User: My target is a bacterial protein listed as a sortase, possibly just one domain of it. I'm starting from a 79-residue minibinder.

Target: MKINKVSKKEQLMSIENLAYQIWYEHYTPIIGEYQVAYMLKKFQSVEAMTEQIKNGFLYFLILDDNVPLGYMSVEPLHDTLFLSKFYVTEAERGKGYGRKMIAYLEALAQKKDLNKISLTVNKYNRESIAMYEKVGFVISGSVVKDIGEGFVMDDYQMEKLL

Starting binder: MAKKRIELTVRRREFEFDGRRWTVETITLWDVVDGEPPVPWAYFYKITAPDGTPYYFGRQPSADPTDEQLAALVRRKLQ

Structure prediction before any mutation:
Amino acid sequence: MKINKVSKKEQLMSIENLAYQIWYEHYTPIIGEYQVAYMLKKFQSVEAMTEQIKNGFLYFLILDDNVPLGYMSVEPLHDTLFLSKFYVTEAERGKGYGRKMIAYLEALAQKKDLNKISLTVNKYNRESIAMYEKVGFVISGSVVKDIGEGFVMDDYQMEKLL
Amino acid sequence: MAKKRIELTVRRREFEFDGRRWTVETITLWDVVDGEPPVPWAYFYKITAPDGTPYYFGRQPSADPTDEQLAALVRRKLQ
């Protein structure tokens, strides 16, 4: 398994393709096809990720034998590493990649002298919540985010102290 | 600045796989700007097995897949 920090267009195209596959498959039963399409365009297009990187986000591509199998993005904020995206393809879930990816982020946060990792997760995304709890995150609150066009995300906040 | 919105269209057909009838819904995602023709930017497929089980395939190459392309997707999902 390899974790690469990425910023070039070709690498971001690999993440875009993963996102379009993973999000359509996973979220469509939860939030519907239109909201998935809107959010993919707004947040996970090459153009959107390029702008996020300019604004301080870090993007990572996860590969095994040069095959993309996941991606994640984080934003360092004051004393917190905010985990914005954290995805593994369906075929590669349950193989321990998530734990290895979190361990990488813990090392990154410690190297940057950050005190915790935090995230938000849709409260109906039960599989992701369970996974985060298994790796040591706890629910610390709730948040509603207005993401435009009348859509909102009704999320739990979760944290892992380092 | 001209407002952009997303619209979806769905085309539905049957195809044969492994001697049985399957259904595909090809979803085209359009960028729409007033006064301009719609521009497609992504294709998703929802493939429904004979027993009603749905399979979702994000970002596909076209709105008009062949039966061979659909069969390949189903084979990968079932293995």

What is the site like?

Expert: It is a helical surface where the target's Y20, Y24, Y34 and Y38 lie among charged residues such as E25, E33 and K41. The binder meets it mainly with β-strands. All structures and outcomes here are computed, and none is measured.

User: Binder Y56, on strand 4, rests against the target's Y24, E25, T28 and P29. Is the effect of Y56H on affinity positive, negative or null?

Expert: Negative, by prediction. The model cannot place this design reliably, so its contacts are unknown. Histidine's smaller, more polar ring may cover that patch less well.

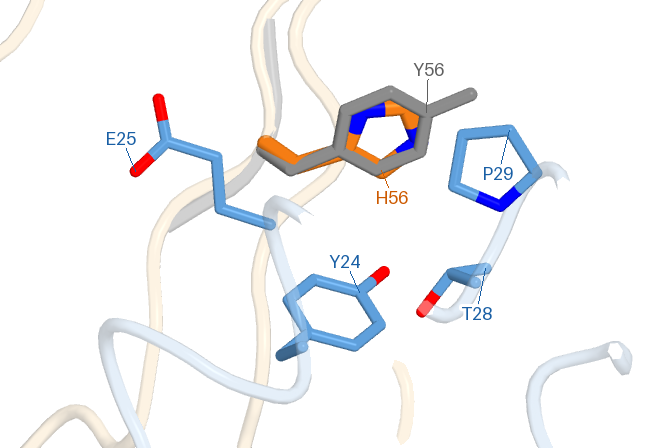
Y56H overlaid on the earlier pose, with the old side chain gray, the new one orange and target Y24, E25, T28 and P29 blue. In every panel, a dashed line is a polar contact in that particular model; the text goes by what most predictions agree on, which may be fewer bonds.

User: Binder E7, on strand 1, has no lasting contact with the target. Does E7F reduce binding?

Expert: Yes, it is predicted to, and the pose becomes uncertain. With no contact to lose, the cause is unclear.

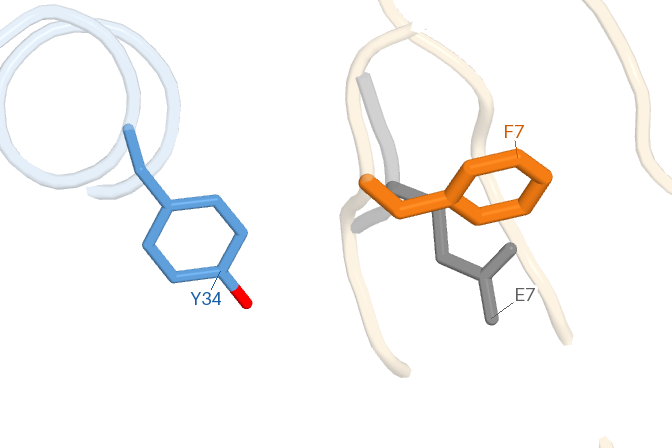
E7F, shown with target Y34.

User: Binder L8 lies against target E33 and Y34, and D31 forms a salt bridge with target K41. How would L8R/D31E fare against the best design so far, still the starting one?

Expert: Likely far worse, with no dependable pose. Arginine puts charge where leucine offers a nonpolar surface, and the longer glutamate could misalign the salt bridge. Either might be responsible.

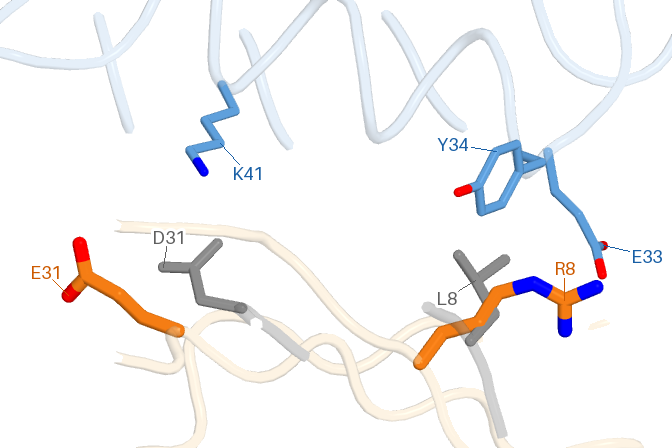
L8R/D31E, shown with target E33, Y34 and K41.

User: Binder R59, in a loop, makes a salt bridge with target E16 and leans on Y20. What's the binding outcome of R59V?

Expert: A predicted improvement, making this the best design so far. Valine gives up the salt bridge but keeps Y20 and adds Q21. A compact residue probably fits this helix better, and exposed salt bridges often contribute little because water competes for both charges.

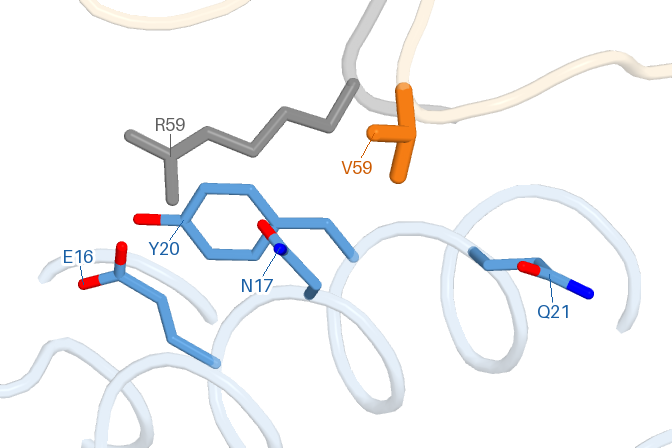
R59V, shown with target E16, N17, Y20 and Q21.

User: Binder W41, on strand 3, contacts target Y20, A37 and K41, while V59 meets Y20 and Q21. Does W41F/V59G give better affinity than the best design so far?

Expert: Yes, better predicted affinity, and both substitutions carry forward. F41 keeps Y20 and K41 but not A37, G59 only grazes Y20 and Q21, and binder F44 loses target L40. Less bulk may let the binder sit more comfortably, but the contacts don't explain the gain, and neither substitution can be credited alone.

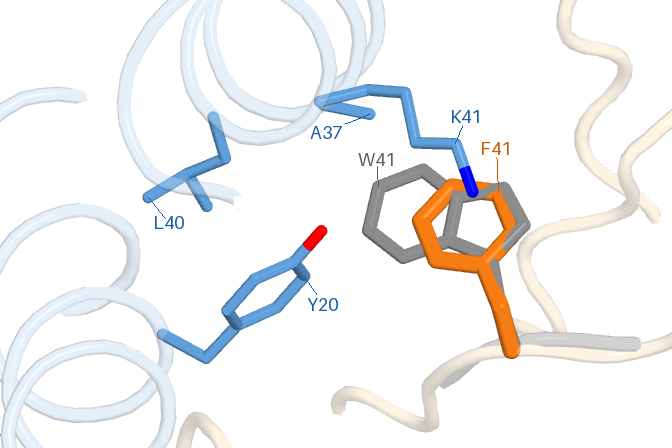
W41F, shown with target Y20, A37, L40 and K41.

User: I'm thinking about F41L/F57L. Binder F41 sits against target Y20 and K41, and F57 just brushes Y24 and E25. Worth it?

Expert: Probably not; binding is predicted to fall sharply. L41 loses Y20 and hardly reaches K41, while L57 remains marginal. Binder I6 also loses target Y38, and I27 loses E33. Removing the flat ring at 41 is a plausible cause, though F57L may contribute.

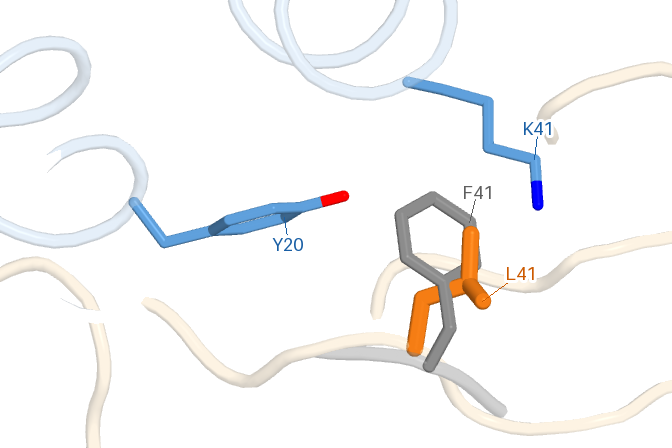
F41L, shown with target Y20 and K41.

User: Take binder F41 again, on target Y20 and K41, along with Y56, on Y24, E25, T28 and P29. Is the effect of F41Y/Y56I positive, negative or null?

Expert: Strongly negative in the prediction, and no reliable pose emerges. Isoleucine lacks the broad face of the ring at 56, and the added hydroxyl at 41 may be hard to accommodate. The two effects can't be separated.

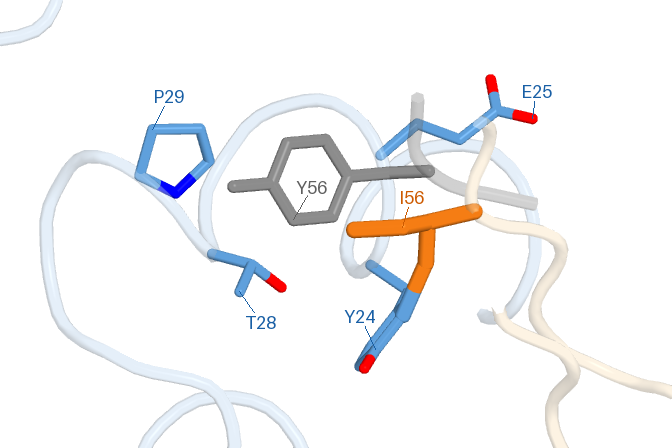
Y56I, shown with target Y24, E25, T28 and P29.

User: Binder F44, on strand 3, now touches target Y20 and Y24. Does F44A reduce binding?

Expert: Yes, modelled binding drops. Alanine keeps Y24 but loses Y20, and binder I27 comes away from target E33. A methyl group apparently cannot span the two tyrosines as the ring does.

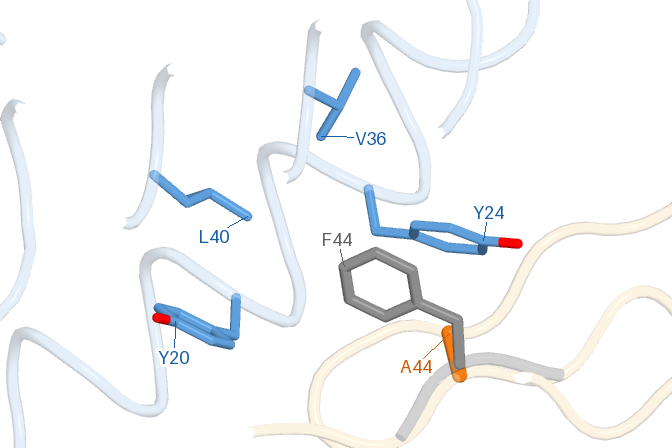
F44A, shown with target Y20, Y24, V36 and L40.

User: Binder L8 still meets target E33 and Y34, and Y56 covers Y24, E25, T28 and P29. How would L8M/Y56F compare with the best design so far?

Expert: Likely worse. M8 keeps both neighbours, while F56 keeps all but E25. That suggests the tyrosine hydroxyl is useful, though methionine's greater flexibility could also carry a cost.

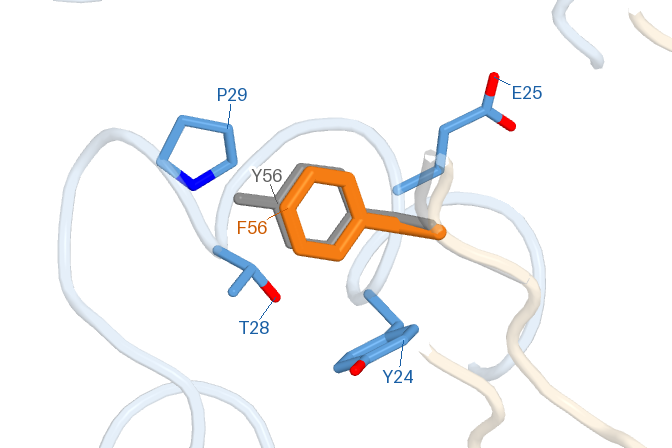
Y56F, shown with target Y24, E25, T28 and P29.

User: Binder Y45 only skims target Y24, and K77, on the binder's helix, forms a salt bridge with target E90. What's the binding outcome of Y45F/K77N?

Expert: A predicted reduction. F45 skims Y24 as before, but the short, neutral N77 holds no stable contact. The lost charge pair is the likelier explanation, although Y45F is not ruled out.

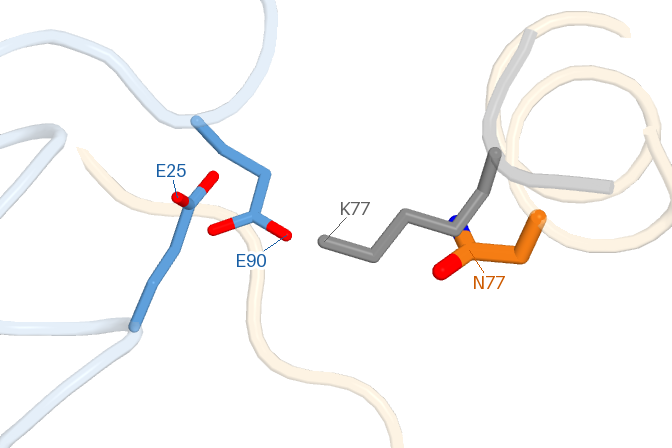
K77N, shown with target E25 and E90.

User: Binder I6 makes a backbone hydrogen bond to target Y34 and nestles against Y34, A37, Y38 and K41. F44 spans Y20 and Y24. Does I6Y/F44V give better affinity than the best design so far?

Expert: No, predicted affinity is much poorer, and the binder's placement is uncertain. Tyrosine may crowd the space at 6, while valine removes the ring at 44, which may hurt as it appears to with alanine.

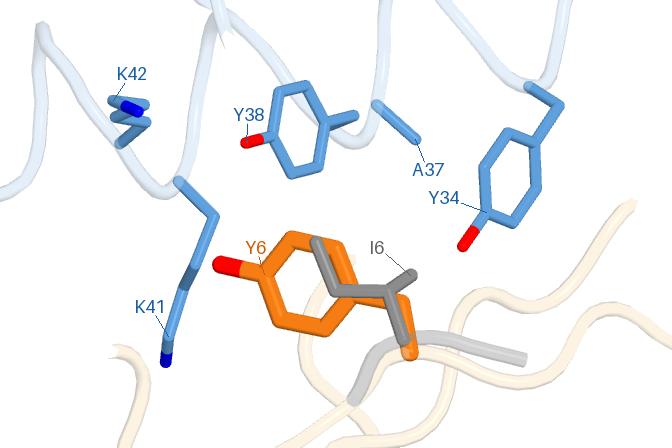
I6Y overlaid on the earlier pose, with target Y34, A37, Y38, K41 and K42.

User: I'm considering V10T/G59S. Binder V10 has no regular target contact, and G59 lightly touches target Y20 and Q21. Worth it?

Expert: Probably, yes. A gain in binding is predicted, and this becomes the best design so far. S59 hydrogen-bonds to the backbone of target N17 and Q21, makes a further hydrogen bond to N17, and rests on Q21. Serine seems to add polar contacts with little bulk. T10 still has no consistent contact, so S59 is the likelier source, though it isn't tested alone.

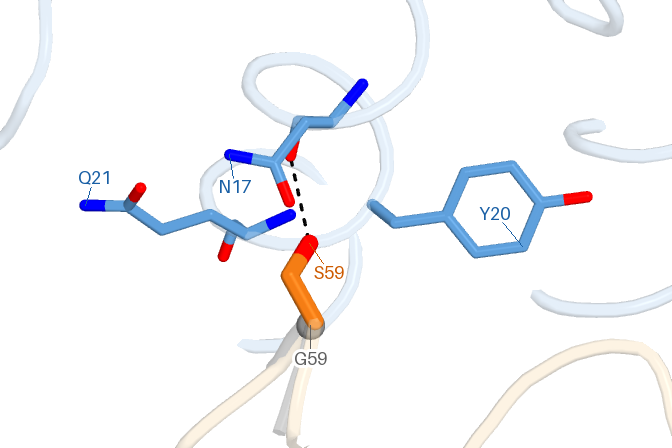
G59S, shown with target N17, Y20 and Q21.

User: Binder P37, in a loop, makes no persistent target contact, and F44 lies on target Y20 and Y24. Is the effect of P37E/F44A positive, negative or null?

Expert: Predicted to be strongly negative, with no trustworthy pose. F44A is already unfavourable alone in an earlier design, and replacing the rigid proline may also loosen the loop.

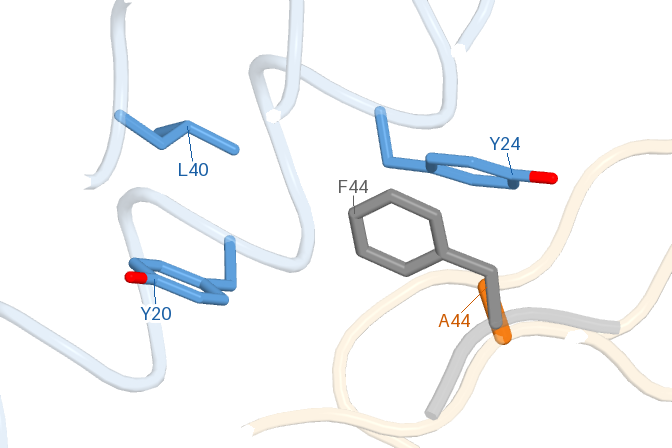
F44A, shown with target Y20, Y24 and L40.

User: Binder L8 contacts target E33 and Y34, while K46 is just within reach of Y24 and E33. Does L8E/K46Q reduce binding?

Expert: Yes, the predicted loss is large, and the pose is unresolved. The pair adds a negative charge and removes a positive one near target E33, so repulsion is plausible. Losing leucine's nonpolar contact could matter too.

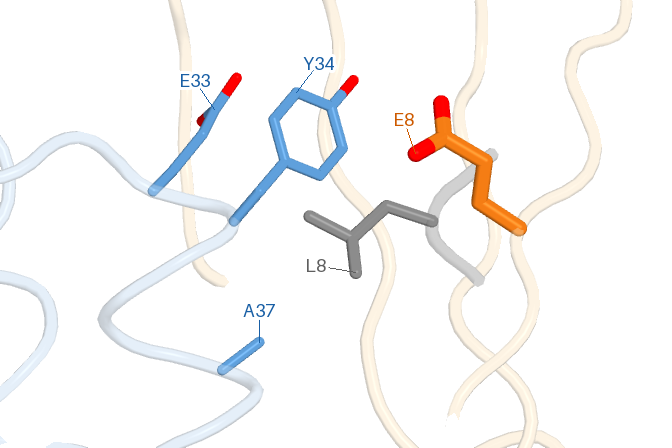
L8E, shown with target E33, Y34 and A37.

User: Binder I6 has its backbone bond to target Y34 and its contacts with Y34, A37, Y38 and K41. A42 sits on Y20. How would I6T/A42S fare against the best design so far?

Expert: Likely on par, so the pair isn't carried forward. T6 only grazes A37 and K41, and S42 hardly meets Y20. Binder L29 shifts from target A37 to Y20, L8 picks up A37, and G58 gains a backbone hydrogen bond to E25. Meanwhile binder F41 loses target K41, and K77 loses a salt bridge with E25. The gains may offset the losses.

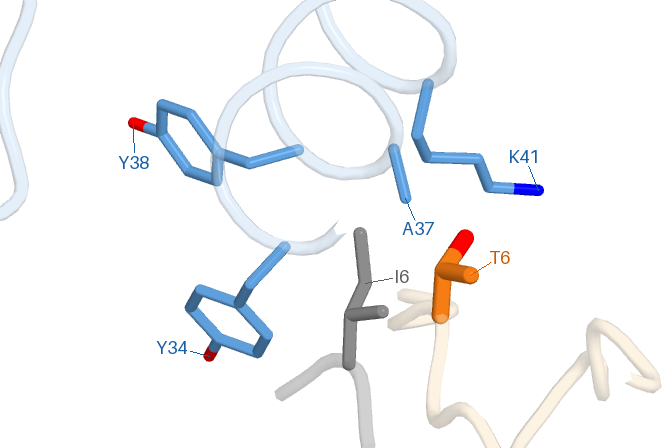
I6T, shown with target Y34, A37, Y38 and K41.

User: Which design is best overall?

Expert: The one carrying V10T/W41F/R59S relative to the start. It is predicted to bind far better than the starting design, and its interface is modelled with confidence.

Final binder: MAKKRIELTTRRREFEFDGRRWTVETITLWDVVDGEPPVPFAYFYKITAPDGTPYYFGSQPSADPTDEQLAALVRRKLQ

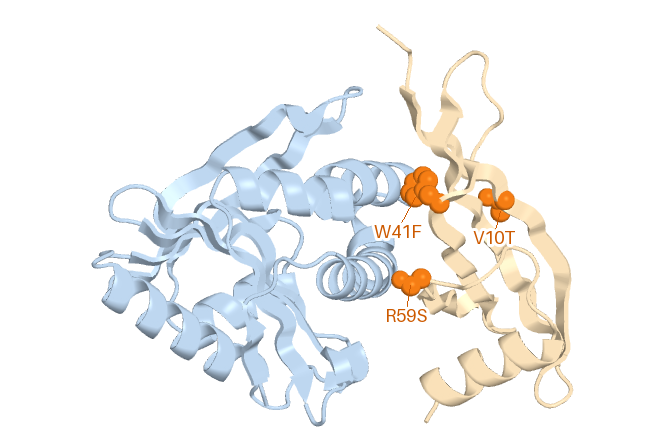
The whole final complex, with the target pale blue, the binder pale orange and side chains that differ from the start as orange spheres.

User: So what does this target want from a binder?

Expert: The predictions favour aromatic rings on the binder's strands: F41 against target Y20 and K41, F44 across Y20 and Y24, and Y56 over Y24, E25, T28 and P29. At binder position 59 they favour a small residue, with serine hydrogen-bonding to target N17 and Q21 in the best design.

Around these, nonpolar binder residues I6, L8, I27 and L29 cover the target helix running from E33 to K41, and A42 meets Y20. Binder D31 pairs with target K41, and K77 with E25 and E90.

The predictions argue against shrinking F44 or replacing Y56. With less certainty, since these substitutions come in pairs, they also disfavour leucine or tyrosine at binder position 41, charge at 8, a bulky ring at 6 and loss of the lysine at 77.